The target is an ester cyclase from the Haloferacaceae, a family of salt-loving archaea, and the sequence shown may be a single domain of the protein.

Target sequence: MTETTVTKHEQAMSDYLALWHGEFSKIDVLSDSFVAYEPSAPGGEVRGPDAFEAYVRQLRTAFPDFTITPEAALEGEEIVMTEWTGTGTHEGEFNGLSPTGRTFEHRGMSKFVIEDGEIQEERMYYDPREIAEQLGFLEE

The binder is a nanobody of 115 residues, with binding loops CDR1, CDR2 and CDR3.

Starting sequence: EVQLVESGGGLVQAGESLRLSCAASGSISSFSEVGWYRQPPGKQREGVAAILKWNYIIYAESVKGRFAISKANAKNTVYLQMNSLRPEDTAVYYCKVWKNLRDYWGQGTQVTVSS

A model of the two together, with the target as the first chain:
Amino acid sequence: MTETTVTKHEQAMSDYLALWHGEFSKIDVLSDSFVAYEPSAPGGEVRGPDAFEAYVRQLRTAFPDFTITPEAALEGEEIVMTEWTGTGTHEGEFNGLSPTGRTFEHRGMSKFVIEDGEIQEERMYYDPREIAEQLGFLEE
Amino acid sequence: EVQLVESGGGLVQAGESLRLSCAASGSISSFSEVGWYRQPPGKQREGVAAILKWNYIIYAESVKGRFAISKANAKNTVYLQMNSLRPEDTAVYYCKVWKNLRDYWGQGTQVTVSS
């Protein structure tokens, strides 16, 4: 049995990756009720496509080379589970902090809920202190 | 361990095309990223193109519209079609794959574009 060509969620996930890389023409992949549970966001979440775009633009101002590399994925009917690596260089102001010029590399996992080709939710699991440590913001 | 062998480099005139190939010793469908980097004379290595999961493709701005990355999973091969070549594309081109938080690199193939 051949299982290698296109998965049910390939276009939605590809469009979502495009958003994190600054290609906001793909914003319609997000439902109007979309929510990202993002540990680094104020309040731990970003609600709706407009807020998500603003959040990512701010992130990419601070880390212009920010990249998400999906490492593994398990795809169910309406759920996608991922493991990913995120990288960036601190070249702009982030959360009131002046740029350090340092890089970070960290890993996390996410659960996506996808209905009819639109992403309803991403819940991210990672430790944001790893980023702070690598950028030099944690004290001993 | 993954081994990568590039081929297809050479000397060409500006405006001509080349196609690079990279043969991998393992299944390329298992890689989180497959891509091409280049090192121009006297400069640091820079990214050219990459394919991520879900066939998301990234290009360097300087090559968009001229270069096309593709892969053939059945042949364990990654390609870089380079059209409308310019002298500034002169570089050693490296195939790279990413798996389990590790980079694997080929030995490189020279591309020289004369004016």

Both chains are numbered sequentially, without an antibody numbering scheme. The site on the target has a helical side, running from E10 to H21 with E23 in a loop just beyond. Its other side is made of strands and includes T67 to A73, E75, T82, T85 and R107.

All the structures and effects described here are computed predictions, judged at the binding interface, and none is a measurement. Each mutant is compared with the parent sequence, meaning the best design so far.

## Mutant 1: S32→R

The binder's S32, in CDR1, rests against the target's E71 and hydrogen-bonds to both its side chain and its backbone. Arginine here is predicted to be harmless, and the parent stays as it is. R32 makes no steady contact with the target, and the binder's W98 also loses its hydrogen bond to E71. The contacts do not explain why these losses cost nothing overall.

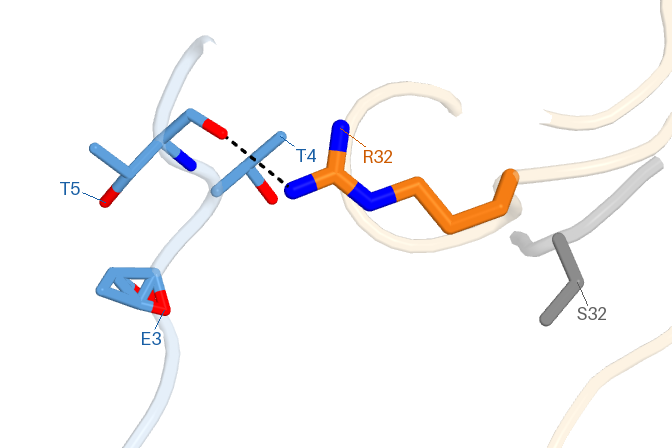
S32→R near target E3, T4 and T5, with the parent overlaid on the mutant's pose; the old side chain is gray, the new one orange and target residues blue. These views use one predicted model apiece and draw its polar contacts as dashes; the discussion ignores those that don't recur across predictions.

## Mutant 2: Y56→D

In CDR2, the binder's Y56 lies against the target's L17, A18, H21 and E23, and hydrogen-bonds to E23. The change to aspartate is predicted to destabilize the complex greatly, so it is dropped. No reliable binding arrangement emerges. Aspartate probably covers too little of the helix, and it would bring a negative charge near E23.

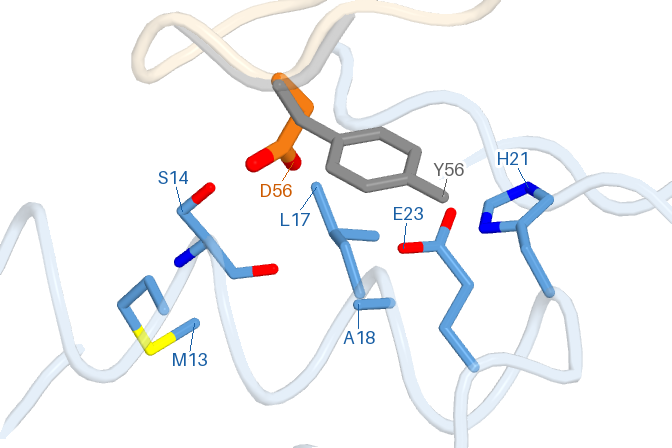
Y56→D overlaid on the parent's pose, with target M13, S14, L17, A18, H21 and E23.

## Mutant 3: W54→I

The binder's W54, also in CDR2, spans both sides of the site. It touches the target's E10, M13, S14 and L17 on the helix and P70, A73 and T82 on the strands, and hydrogen-bonds to E75. Isoleucine is predicted to be very harmful and is not kept. The mutant cannot be placed on the target with confidence. Though hydrophobic, isoleucine lacks tryptophan's broad surface and its ring NH, and both plausibly matter here.

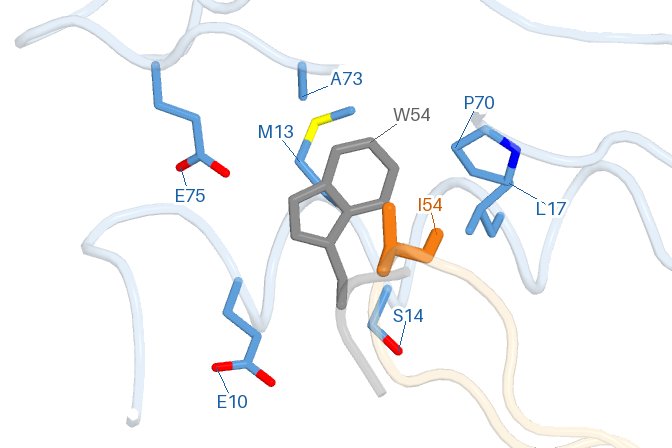
W54→I overlaid on the parent's pose, among target E10, M13, S14, L17, P70, A73 and E75.

## Mutant 4: Y56→L

Leucine replaces the binder tyrosine that covers the target's L17, A18 and H21 and bonds to E23. It is predicted to be strongly harmful, and the parent keeps Y56. How this mutant would sit on the target is uncertain. Since leucine is uncharged, repulsion cannot be the whole story at this position; the missing ring or missing polar group may count too.

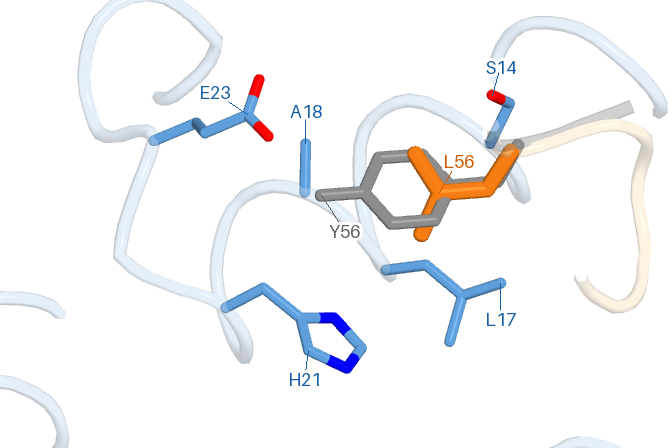
Y56→L overlaid on the parent's pose, beside target S14, L17, A18, H21 and E23.

## Mutant 5: N100→G

The binder's N100, in CDR3, only grazes the target's E71. Removing its side chain is predicted to be harmless, but with no advantage it is not carried forward. G100 has no lasting target contact, while the binder's L52 picks up one with T69. The asparagine seems to contribute little.

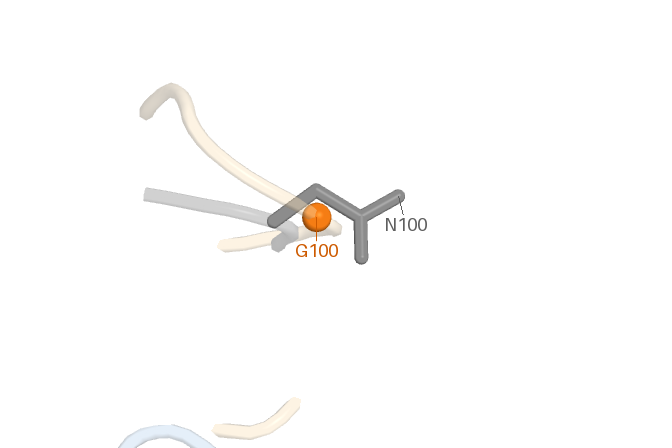
N100→G with the parent overlaid on the mutant's pose and no target residue near enough to draw.

## Mutant 6: Y56→F

This change keeps the ring that the binder's Y56 lays against the target helix and removes only the hydroxyl, the likely partner of the target's E23. It is predicted to destabilize the complex severely and is set aside. The prediction settles on no trustworthy arrangement. A ring alone appears insufficient, which suggests that this position also needs to form a hydrogen bond.

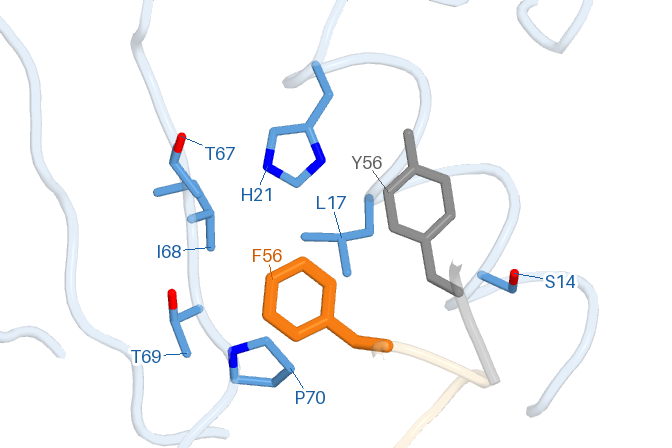
Y56→F with target S14, L17, H21 and T67 to P70.

## Mutant 7: L52→M

The binder's L52, in CDR2, rests on the target's P70. Methionine is predicted to be helpful, and this mutant becomes the parent sequence. M52 keeps the P70 contact and extends along the strand to I68 and T69. Its longer, unbranched side chain probably follows this surface better than leucine does while remaining hydrophobic.

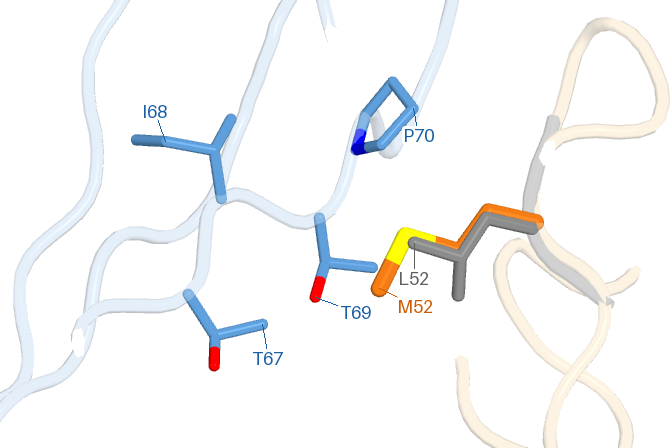
L52→M beside target T67, I68, T69 and P70.

## Mutant 8: Y56→L with M52

In the new parent, the binder's Y56 still touches the target's L17, A18 and H21 and hydrogen-bonds to E23. Leucine in this background is again predicted to be very harmful, and it is discarded. There is no dependable model of the complex, so the extra reach of M52 apparently cannot make up for what leucine lacks.

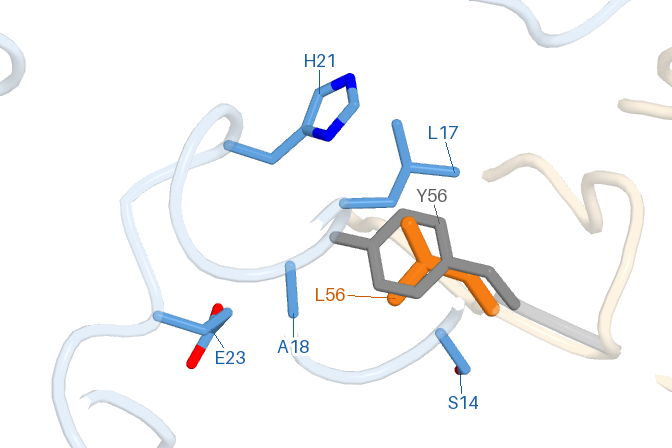
Y56→L in the M52 background, with target S14, L17, A18, H21 and E23.

## Mutant 9: Y56→H

Histidine now takes the place of the binder's Y56, with its helix contacts and its bond to the target's E23. The change is predicted to stabilize the complex and joins M52 in the parent.

H56 hydrogen-bonds to the side chain and backbone of the target's S14 and to H21, while lying against S14, L17 and A18. Elsewhere in the binder, M52 reaches H21, K64 forms a salt bridge with E23, and W54 loses touch with S14. Histidine and tyrosine both combine a flat ring with hydrogen-bonding ability, which aspartate, leucine and phenylalanine do not. That combination is probably what the helix favors, and the polar partner need not be E23.

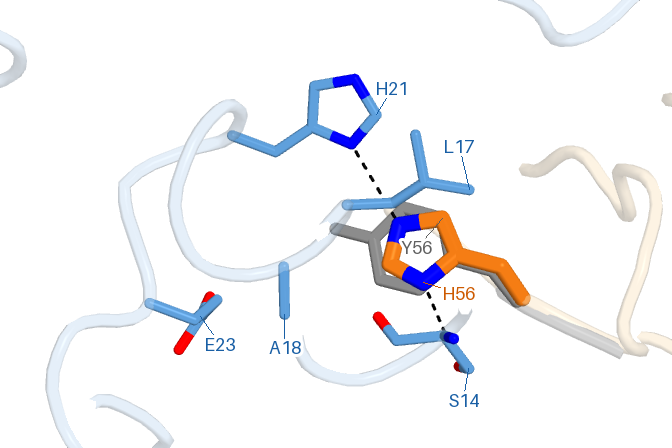
Y56→H against target S14, L17, A18, H21 and E23.

## Mutant 10: S32→K

The binder's S32 still sits against the target's E71, bonding to its side chain and backbone. Lysine is predicted to be highly harmful, so serine stays. No convincing binding arrangement is found. A long side chain may fit poorly here, yet arginine was tolerated in an earlier parent, and the contacts do not account for the difference.

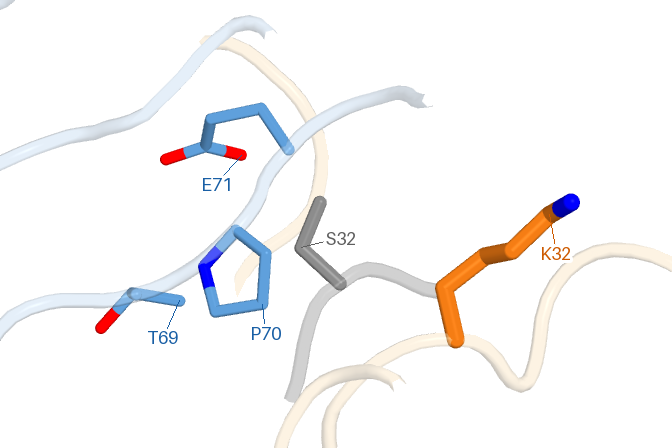
S32→K overlaid on the parent's pose, near target T69, P70 and E71.

## Mutant 11: W98→R

In CDR3, the binder's W98 leans on the target's E71 and hydrogen-bonds to it. Arginine is predicted to stabilize the complex greatly, and the parent now carries M52, H56 and R98. R98 still lies against E71 and forms a salt bridge with it. Pairing opposite charges is the likely source of the gain, and it seems to outweigh the closeness of the target's positively charged R107.

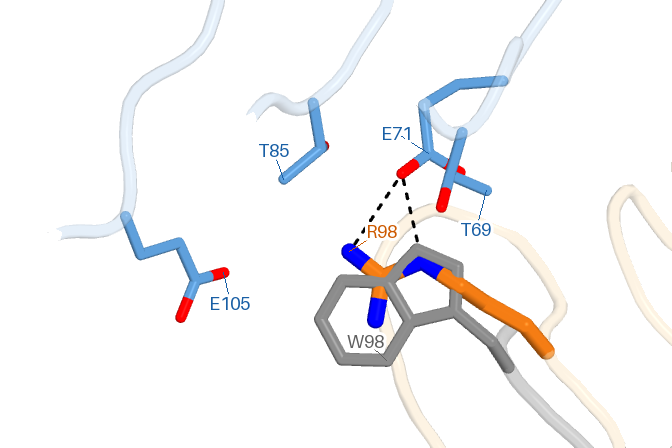
W98→R with target T69, E71, T85 and E105.

## Mutant 12: N55→T

The binder's N55, in CDR2, hydrogen-bonds to the target's E10. Threonine is predicted to do considerable harm and is not adopted. T55 merely brushes E10 and S14, and although the binder's W54 regains contact with S14, the hydrogen bond is gone. Threonine's hydroxyl probably cannot reach as far as the asparagine amide, and its branched shape may also suit the loop less well.

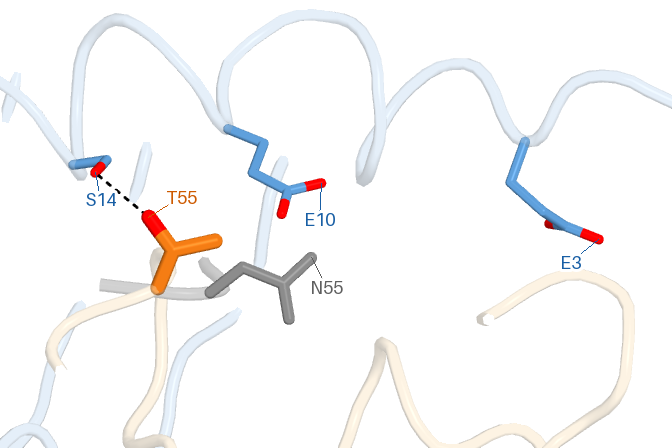
N55→T near target E3, E10 and S14.

## Mutant 13: W54→T

In this parent, the binder's W54 contacts the target's E10, M13, L17, P70, A73 and T82 and bonds to E75. The change to threonine is predicted to destabilize the complex sharply, and tryptophan is retained. The mutant has no well-defined position on the target. Threonine can donate a hydrogen bond, but like isoleucine it is probably too small to bridge helix and strands.

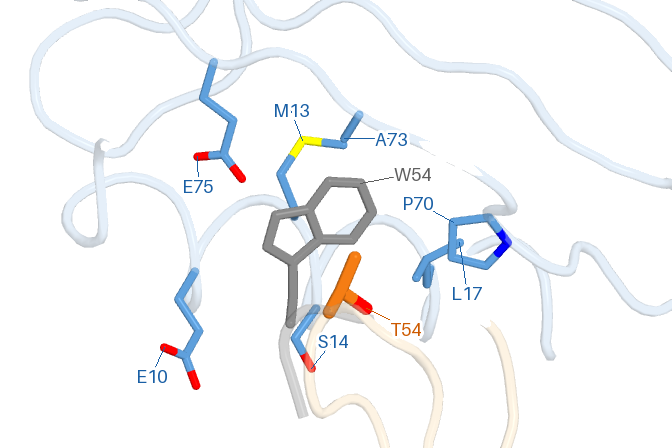
W54→T overlaid on the parent's pose, among target E10, M13, S14, L17, P70, A73 and E75.

## Mutant 14: R98→N

The binder's R98 lies along the target's E71 and forms a salt bridge with it, close to R107. Asparagine is predicted to be very harmful, so R98 remains. N98 makes only glancing contact with E71, and the binder's M52 slips away from I68. Short and neutral, asparagine seems to offer neither the reach of tryptophan nor the charge of arginine, and removing the like charge near R107 does not compensate.

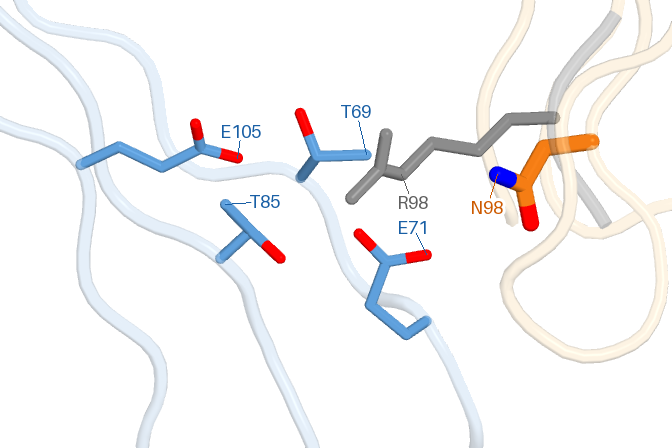
R98→N with target T69, E71, T85 and E105.

## Mutant 15: K53→L

The binder's K53, in CDR2, lies across the target's P70, E71 and A72. Leucine is predicted to be harmless, with no gain, and the parent keeps lysine. L53 holds on to P70 and A72 but not E71, and the binder's M52 loses its contact with I68. Lysine had no salt bridge here, so it probably contributes mainly through its hydrocarbon stem, which leucine can imitate.

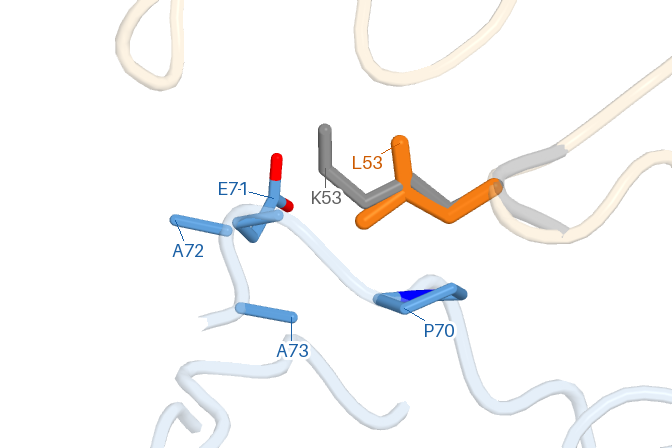
K53→L over target P70, E71, A72 and A73.

## Mutant 16: W54→H

Histidine replaces the binder tryptophan that fills the space between the target's helix and strands and bonds to E75. It is predicted to be severely harmful and is not taken up. The complex cannot be modelled with confidence. Histidine offers both a ring and an NH, so the likeliest explanation, which also fits isoleucine and threonine, is that this position needs tryptophan's full size.

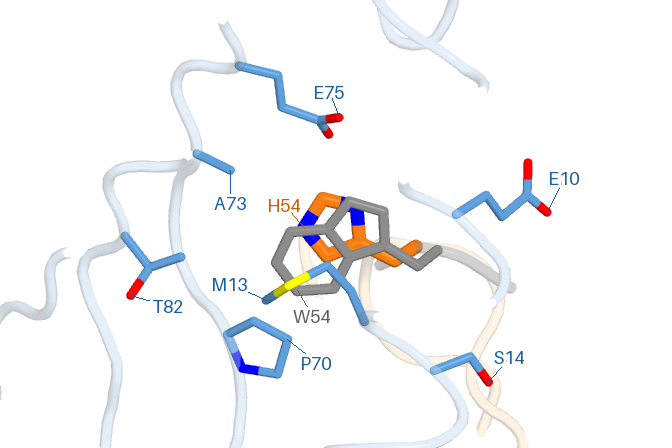
W54→H overlaid on the parent's pose, among target E10, M13, S14, P70, A73, E75 and T82.

## What the target wants from a binder

The best design carries L52→M + Y56→H + W98→R. Its complex is predicted to be far more stable than the starting one, and its interface is modelled with confidence.

Final sequence: EVQLVESGGGLVQAGESLRLSCAASGSISSFSEVGWYRQPPGKQREGVAAIMKWNHIIYAESVKGRFAISKANAKNTVYLQMNSLRPEDTAVYYCKVRKNLRDYWGQGTQVTVSS

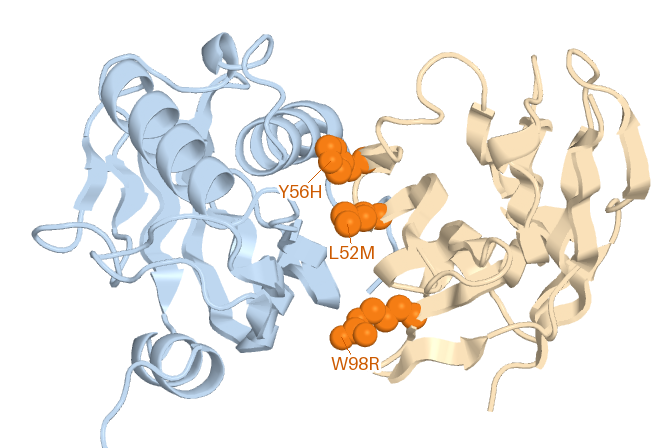
The whole final complex, with the target pale blue, the binder pale orange and side chains that differ from the start as orange spheres.

The predictions favor an interface built around the binder's CDR2. Position 54 calls for tryptophan, bridging the target's helix and strands and bonding to E75. Position 56 favors a ring that can hydrogen-bond, with histidine ahead of tyrosine. Between them, asparagine at 55 supplies a hydrogen bond to the target's E10, and at 52 a flexible hydrophobic methionine covers the target's I68 to P70.

In CDR3, the predictions favor arginine at 98, whose length and positive charge suit the target's E71. Serine at 32 in CDR1 bonds to the same glutamate, and neither positive residue tried there improves on it. Binder positions 53 and 100 look more forgiving, accepting leucine and glycine respectively. The binder's I58 and L101 also touch the target but are untested.

The changes to avoid, on these predictions, are smaller side chains at 54, side chains lacking either the ring or the polar group at 56, threonine at 55, a short neutral residue at 98, and lysine at 32. Although the site is rich in glutamate, a positive charge appears to help only where it is placed to pair with one.